Q: Which surface does this antibody Fv cover on its target, a bacterial HMA domain-containing protein?

The target sequence is: MSQTTTFGVDGMTCGHCVHAVTTELSALPGVTDVAVDLVVGGSSTVRVTSDAPLADDTVSEAVVEAGYAVTPRRSLL

The starting Fv is: VH: QVQLKESGPGLVAPSQSLSITCTVSGFSLTGYSFHWVRQPPGKGLEWLGMMYSARIDSYNSALKSRLSISKDNSKSQVFLKMNSLQTDDTAMYYCASHDKRGPGRLDYWGQGTSVTVSS VL: DIVMTQSPSSLAMSVGQKVTMNCKSSQSIYDEYSGNDFLAWYQQKPGQSPKLLIYFASNRASGVPDRFIGSGSGTDFTLTISSVEAEDLADYFCQQDDNFIYTFGGGTKVEIK

Predicted complex (target, then binder):
């Protein structure tokens, strides 16, 4: 069953960022597509299509390997 | 303090392979990109290649068939291997790096290690 | 790979004079996503490793004196030393980054008369 996971990534500023994030996420088991909507100076939107649910830690580690960070979910309420 | 230190063989015979190690201290390899640059005596700088991550690397197109770059995160080491050396490969070899979020420049440089290719 | 051409290959100046050197890329090195030109300048004093002076064409690296001024965009870039000092005796290199492929210019040697 294919599913799409959407999250934000902080610190992306250029074409290198898009390439690096796409490469590291595409290497995760079961991932079939990665799309990045780059927003310089804000949180960029990343969409990952996969065969099974992706663990938050697995996604976060791939983004860190690319040199960036997943935008924290709001937790201050 | 961030430090890069190259170590290599010094003298290599023609047609043999070169192996150089860059030992990194003061930061984790994961957040940084690592580059190799050489400089023949009295000449300019020549970029050889880089390793951004295990999956992302690039090489000088003229030298690509003779080069490989690898790393060992647990040892904080980055490696250059170059095959089929000739006398014009004689140079100072530098390890250099930048933060992955600061692309397009080389913030940190090692002292370099001298390699002479001579029979 | 993008070719970086530096001029002049060498120059000699008196202390206090303005030094200007140029770097031209064979094609644009502008990154439209970030709005930056991926152009860096390095100083290499005799017997030393290169040292980063300027990144993104105009930003001084930490600890670099204000007399070092980077300018230009697209394909044409300039490094200026507004009032040269004796310690500025060095080779100067420009460098570009195009999608993880770097190239250096041939260098400009600055001598102090």
């Amino acid at each position: 069953m294919s599913q799409t996971t959407t999250f934000g990534v902080d610190g992306m500023t250029c074409g290198h960022c898009v390439h690096a994030v796409t490469t590291e996420l595409s290497a995760l088991p079961g991932v079939t597509d990665v799309a990045v909507d780059l927003v310089v100076g804000g949180s960029s939107t990343v969409r990952v299509t996969s065969d099974a649910p992706l663990a938050d830690d697995t996604v976060s580690e791939a983004v860190v390997e690319a040199g960036y960070a997943v935008t924290p979910r709001r937790s201050l309420l | 303090q961030v430090q890069l230190k190259e170590s290599g063989p010094g003298l290599v015979a023609p047609s043999q392979s070169l192996s150089i190690t860059c030992t990194v201290s003061g930061f984790s390899l994961t957040g940084y990109s690592f580059h190799w640059v050489r400089q023949p005596p009295g000449k300019g700088l020549e970029w050889l290649g880089m390793m951004y991550s295990a999956r992302i690397d690039s090489y000088n197109s003229a030298l690509k068939s003779r080069l490989s770059i690898s790393k060992d995160n647990s040892k904080s080491q980055v490696f250059l291997k170059m095959n089929s050396l000739q006398t014009d490969d004689t140079a100072m070899y530098y390890c250099a790096s930048h933060d992955k979020r600061g692309p397009g420049r080389l913030d940190y440089w090692g002292q370099g290690t001298s390699v002479t290719v001579s029979s | 790979d993008i070719v970086m051409t530096q001029s002049p290959s060498s120059l000699a100046m008196s202390v206090g004079q303005k030094v200007t050197m140029n770097c031209k890329s064979s094609q644009s090195i502008y990154d439209e996503y970030s709005g930056n030109d991926f152009l860096a300048w390095y100083q290499q004093k005799p017997g030393q490793s290169p040292k980063l002076l300027i990144y993104f064409a105009s930003n001084r690296a930490s600890g670099v004196p204000d007399r070092f001024i980077g300018s230009g965009s697209g394909t044409d870039f300039t490094l200026t030393i507004s009032s040269v000092e004796a310690e500025d005796l060095a080779d100067y290199f420009c460098q570009q980054d195009d999608n993880f492929i770097y190239t250096f210019g041939g260098g400009t040697k600055v001598e102090i008369k």

A: It covers a helix bearing H16, H19 and E24, the adjoining loop at T13 and C14, and a neighbouring stretch from E65 to Y68. All structures and binding changes here are computed predictions, not measurements. HC and LC mark the binder's heavy and light chains, unprefixed residues are the target's, and numbering is sequential along each chain. Each mutant is built on the best design so far, the template.

Q: How does LC F100->V fare compared with the starting template?

A: It is predicted to fare worse, so the template stays. LC F100, in the third light-chain binding loop, rests against H16 and H19. Valine probably cannot cover both rings, but the mutant has no reliable pose to confirm that.

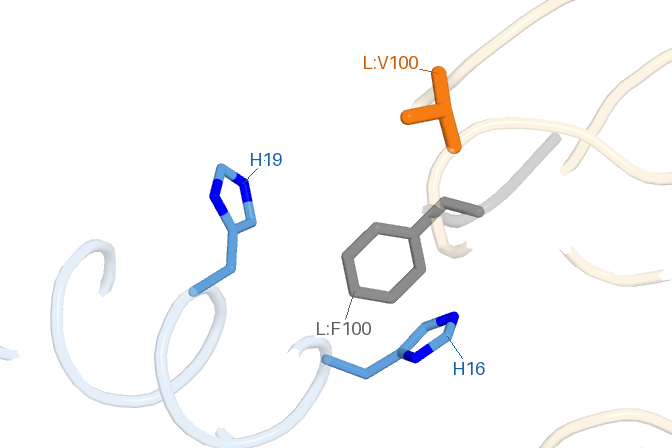
LC F100->V is overlaid on the earlier pose, with the old side chain gray, the new one orange, and target H16 and H19 blue. Each close-up shows one of several predicted models, with close polar atoms joined by dashes; a bond that most other predictions lack is treated as absent in the text.

Q: Is predicted binding increased, decreased or unchanged by LC S34->G?

A: Increased, and this becomes the template. The serine, in the first light-chain loop, makes a backbone hydrogen bond with T13, whereas glycine only brushes T13 and L38. Elsewhere, HC Y52 switches its hydrogen bond from the A66 backbone to Y68, and HC A54 engages E65. Glycine's flexibility may let the whole Fv settle differently.

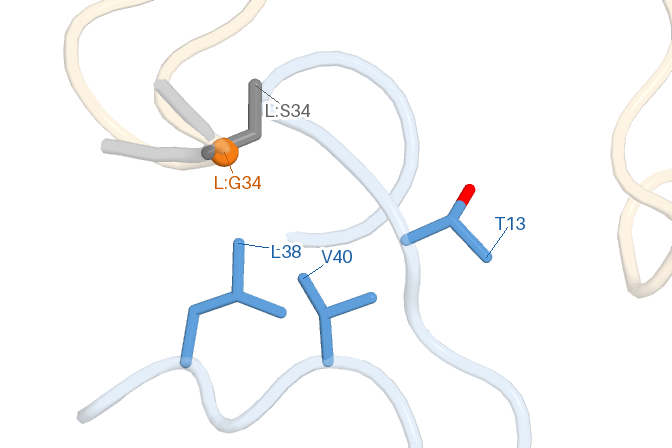
LC S34->G is shown in the new pose, near T13, L38 and V40.

Q: Is the binder improved by HC Y52->L + HC G102->D?

A: It appears so in the prediction, and both carry forward. In the second heavy-chain loop, leucine lies against A66, replacing tyrosine's contacts with H16, A20 and Y68. HC position 102, in the third loop, has no lasting target contact before or after, but nearby HC P103 now meets H16, and HC K100 shifts its hydrogen bond from the backbone of A66 to that of E65. Either substitution could be responsible.

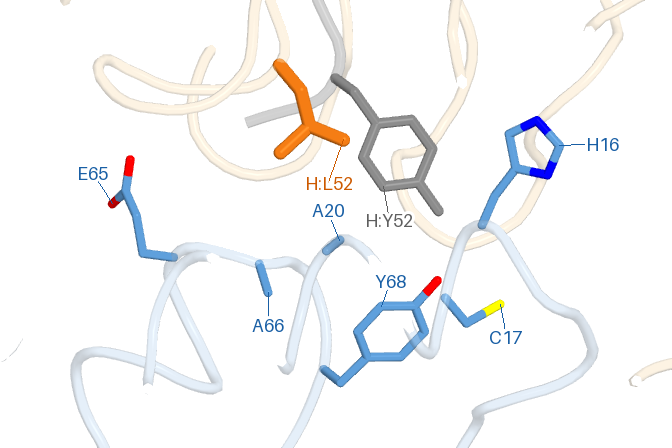
HC Y52->L is shown with H16, A20, A66 and Y68.

Q: Does LC Y33->F + LC D97->Q compromise binding relative to the template?

A: Yes, predicted binding suffers, and neither is kept. Phenylalanine retains the contacts with C14, G15 and L38 but not V18. Glutamine loses both the hydrogen bond and the packing that LC D97 has with H16. A short carboxylate suits a histidine partner, so that loss is a plausible cause, though it is not isolated.

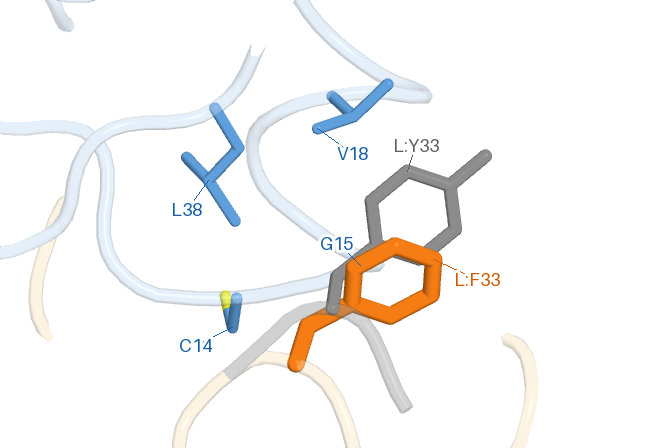
LC Y33->F is shown with C14, G15, V18 and L38.

Q: What does HC L52->S + HC R55->K do to the strength of the complex?

A: It weakens the modelled complex, so the template stands. The small, polar serine gives up leucine's contact with A66. Lysine still lies along E24 and A27, but without arginine's salt bridge to E24. Uncovering the nonpolar A66 may be the cost, although the pair cannot separate the two effects.

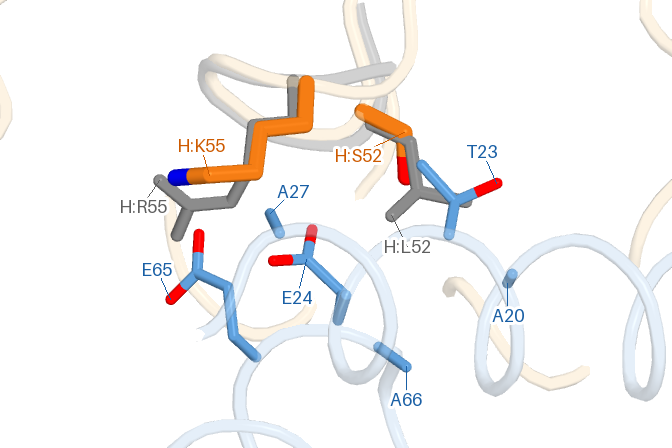
HC L52->S + HC R55->K is shown with E24, A27 and A66.

Q: How does LC N99->L fare against the template?

A: Better, by prediction, and it becomes the template. Asparagine, in the third light-chain loop, hydrogen-bonds to H19 and, through its backbone, to H16. Leucine keeps the backbone bond and trades the other for packing against both histidines. Their flat rings seem to reward a fitting nonpolar neighbour more than that polar link.

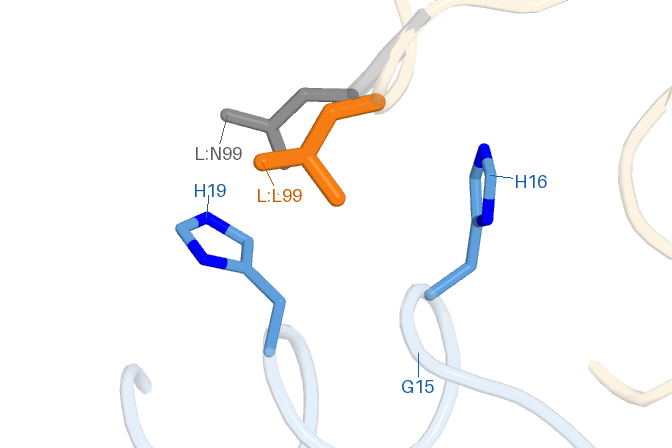
LC N99->L is shown with G15, H16 and H19.

Q: How would you classify the effect of HC R55->I + LC E32->K on binding?

A: Essentially unchanged in the prediction, so neither is adopted. Isoleucine gives up the E24 salt bridge and the A27 contact, resting on T23 and E24, while HC I56 also reaches E24. LC position 32 reverses its charge but has no persistent target contact in either form.

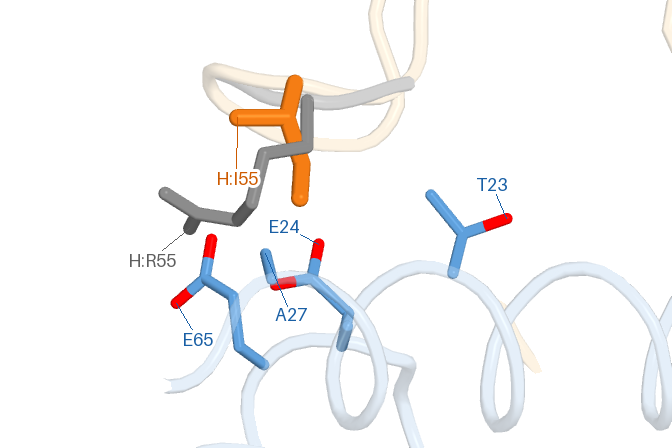
HC R55->I is shown with T23, E24 and A27.

Q: Is the binder improved by HC R55->I alone?

A: It appears not; predicted binding is about the same, and arginine stays. The same contacts are exchanged, suggesting that added packing on the helix offsets the lost salt bridge. The comparison also implies that LC E32->K contributes little.

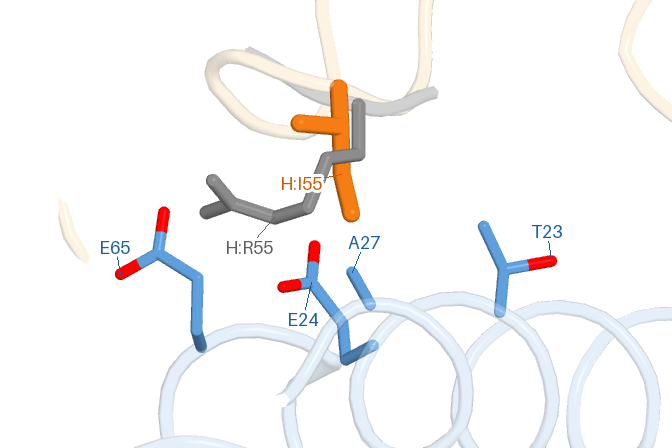
HC R55->I is shown beside T23, E24, A27 and E65.

Q: Does LC F38->Y + LC L99->F compromise binding?

A: Yes, the predicted loss is large, and both are dropped. Tyrosine, in the first light-chain loop, keeps H16 but loses C14. Phenylalanine at LC position 99 meets G15 and H16, losing H19 and the backbone bond to H16. Both side chains grow, so crowding around H16 is a reasonable inference.

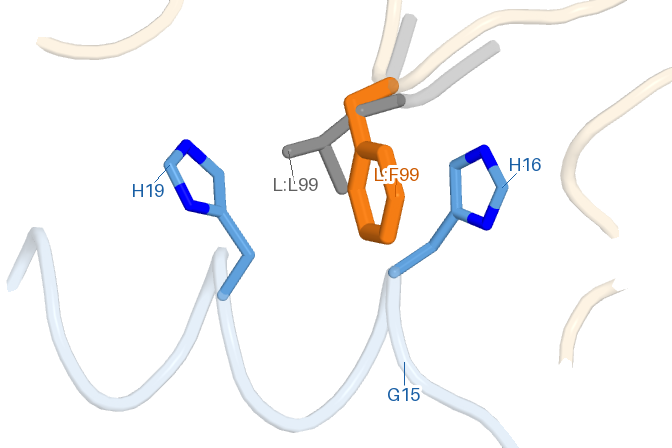
LC L99->F is shown with G15, H16 and H19.

Q: What happens to the strength of the complex with HC R55->K + LC D31->S?

A: It is expected to fall, so the template remains. Lysine again lacks the E24 salt bridge. Serine loses aspartate's contact with C14 and its hydrogen bond to the G15 backbone, and the LC L99 backbone bond to H16 goes too. Since isoleucine manages without the salt bridge, suspicion leans toward LC D31->S, though lysine may have its own cost.

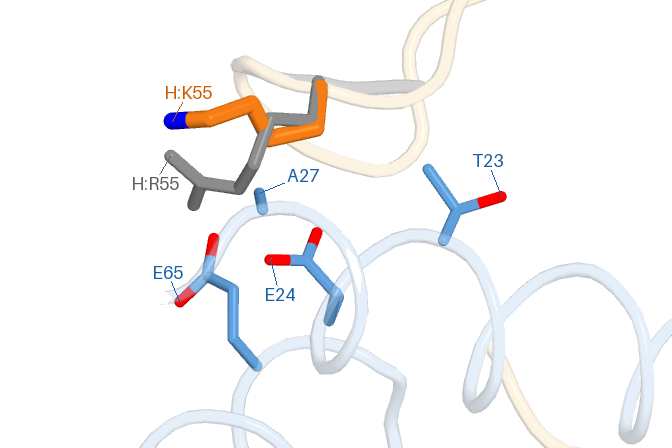
HC R55->K is shown with T23, E24 and A27.

Q: How does HC I56->P + LC F38->I compare with the template?

A: It is predicted to fare far worse and is set aside. In the template, HC I56 covers A20 and T23, and LC F38 covers C14 and H16. The mutant cannot be placed with confidence, so its contacts offer no explanation. Proline might distort the second heavy-chain loop, and isoleucine lacks phenylalanine's broad face.

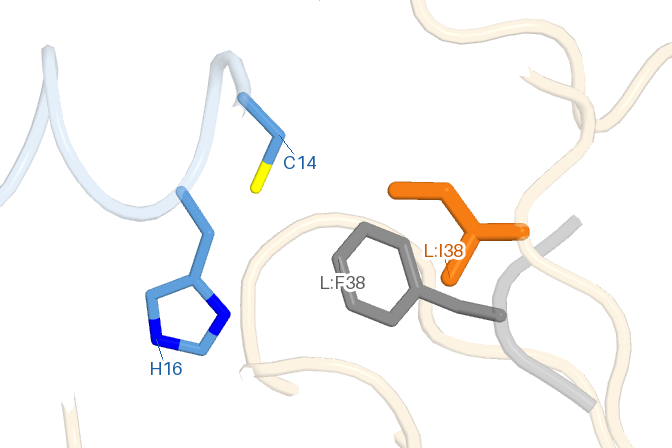
LC F38->I is shown with C14 and H16.

Q: Is binding increased, decreased or unchanged by LC G34->F + LC F100->I?

A: Sharply decreased in the prediction, so neither carries forward. The glycine only grazes T13 and C14, while LC F100 spans H16 and H19. No dependable pose emerges for the mutant. Added bulk and lost flexibility at the first site, or the missing ring at the second, are possible causes.

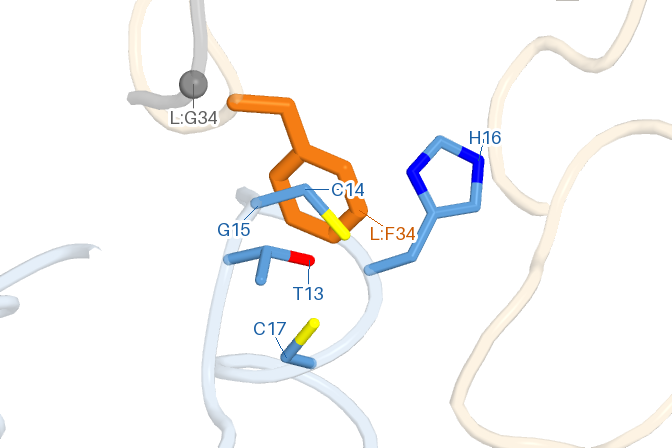
LC G34->F is overlaid on the earlier pose, near T13, C14 and G15.

Q: Does LC Y33->V + LC F100->T improve the binder?

A: It appears not; modelled binding worsens greatly, and the template holds. Valine keeps C14 and G15 but falls short of L38. Threonine holds neither histidine, and neighbouring LC L99 loses H19 and its backbone bond to H16. The LC F100 ring may therefore help position its loop as well as touch the target.

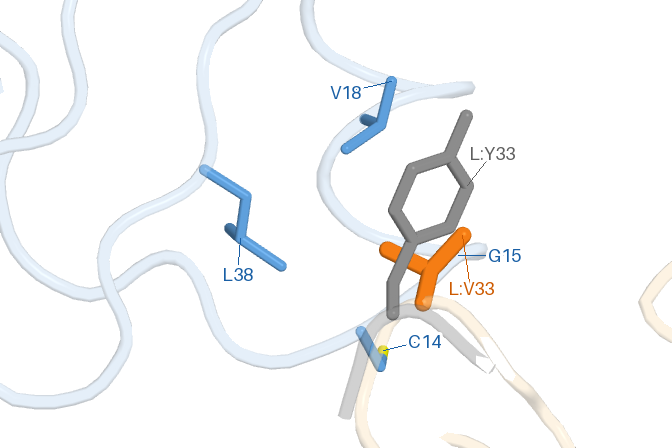
LC Y33->V is shown with C14, G15, V18 and L38.

Q: Is binding compromised by HC S53->I + LC F100->L?

A: Yes, severely, according to the prediction, and the pair is discarded. Isoleucine replaces serine's E24 hydrogen bond and E65 contact with packing on A20, E24 and A66, while HC L52 loses A66. Leucine at LC position 100 reaches H16 but not H19, and the LC L99 backbone bond disappears again. New contacts elsewhere, including HC I56 with H19, apparently do not compensate.

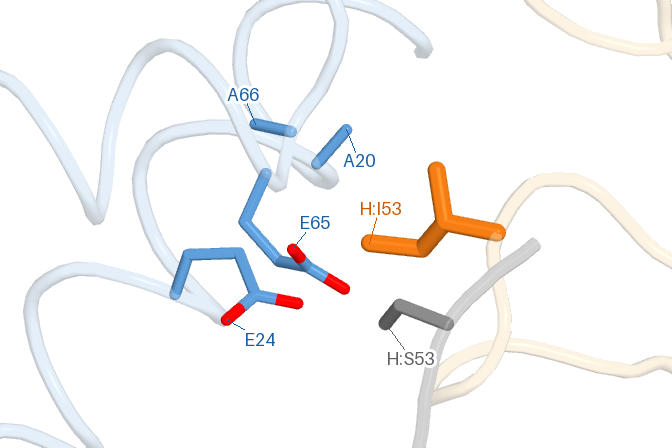
HC S53->I is shown with A20, E24, E65 and A66.

Q: What does HC L52->F + LC F100->L do to the strength of the complex?

A: It is predicted to weaken it greatly, leaving the template in place. Phenylalanine at HC position 52 meets A20 instead of A66, and HC P103 moves from H16 to C14. LC L100 again misses H19, and the LC L99 backbone bond is again lost. That repetition points toward LC F100->L without isolating it.

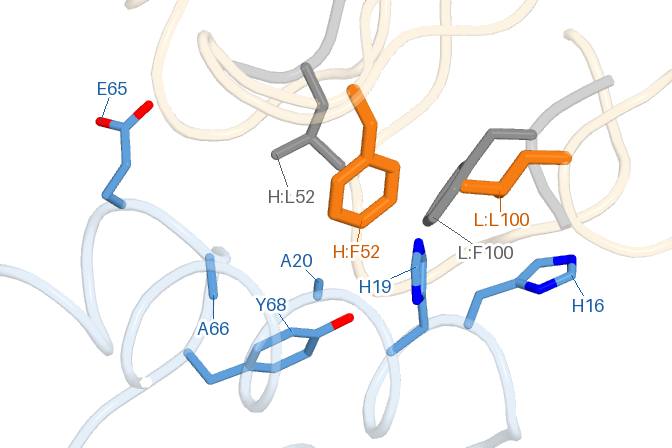
HC L52->F + LC F100->L is shown with H16, H19, A20 and A66.

Q: Which design is best overall?

A: The one carrying HC Y52->L + HC G102->D + LC S34->G + LC N99->L. It is predicted to bind far better than the start, with a confidently modelled interface.

Its sequence is: VH: QVQLKESGPGLVAPSQSLSITCTVSGFSLTGYSFHWVRQPPGKGLEWLGMMLSARIDSYNSALKSRLSISKDNSKSQVFLKMNSLQTDDTAMYYCASHDKRDPGRLDYWGQGTSVTVSS VL: DIVMTQSPSSLAMSVGQKVTMNCKSSQSIYDEYGGNDFLAWYQQKPGQSPKLLIYFASNRASGVPDRFIGSGSGTDFTLTISSVEAEDLADYFCQQDDLFIYTFGGGTKVEIK

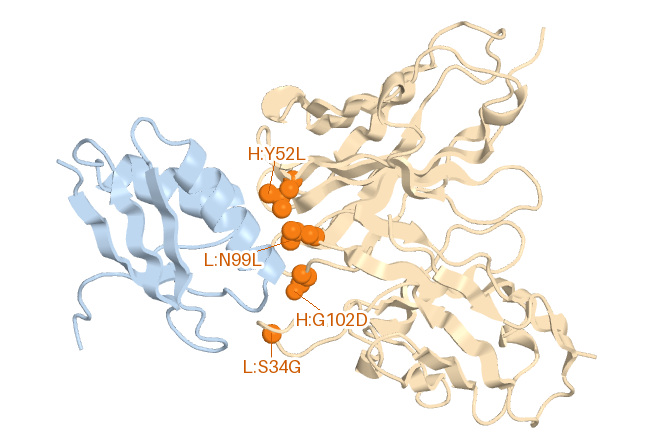
The final complex is shown with the target pale blue, the binder pale orange, and the side chains that differ from the start as orange spheres.

Q: What does this target want from a binder?

A: The predictions favor a close fit around H16 and H19: leucine at LC 99, phenylalanine at LC 100 and LC 38, and a hydrogen-bonding aspartate at LC 97. Near C14 and G15, they favor LC D31, the long aromatic LC Y33 and a flexible glycine at LC 34. On the heavy chain, they favor HC L52 against A66 and the small, polar HC S53 beside E24, with HC I56 covering A20 and T23. HC 55 accepts arginine or isoleucine, so its salt bridge appears replaceable.

They argue most consistently against replacing LC F100 with a smaller, nonaromatic residue. Enlarging LC 38 and LC 99, or removing the aspartates at LC 31 and LC 97, also looks unfavorable, though those warnings rest on paired substitutions.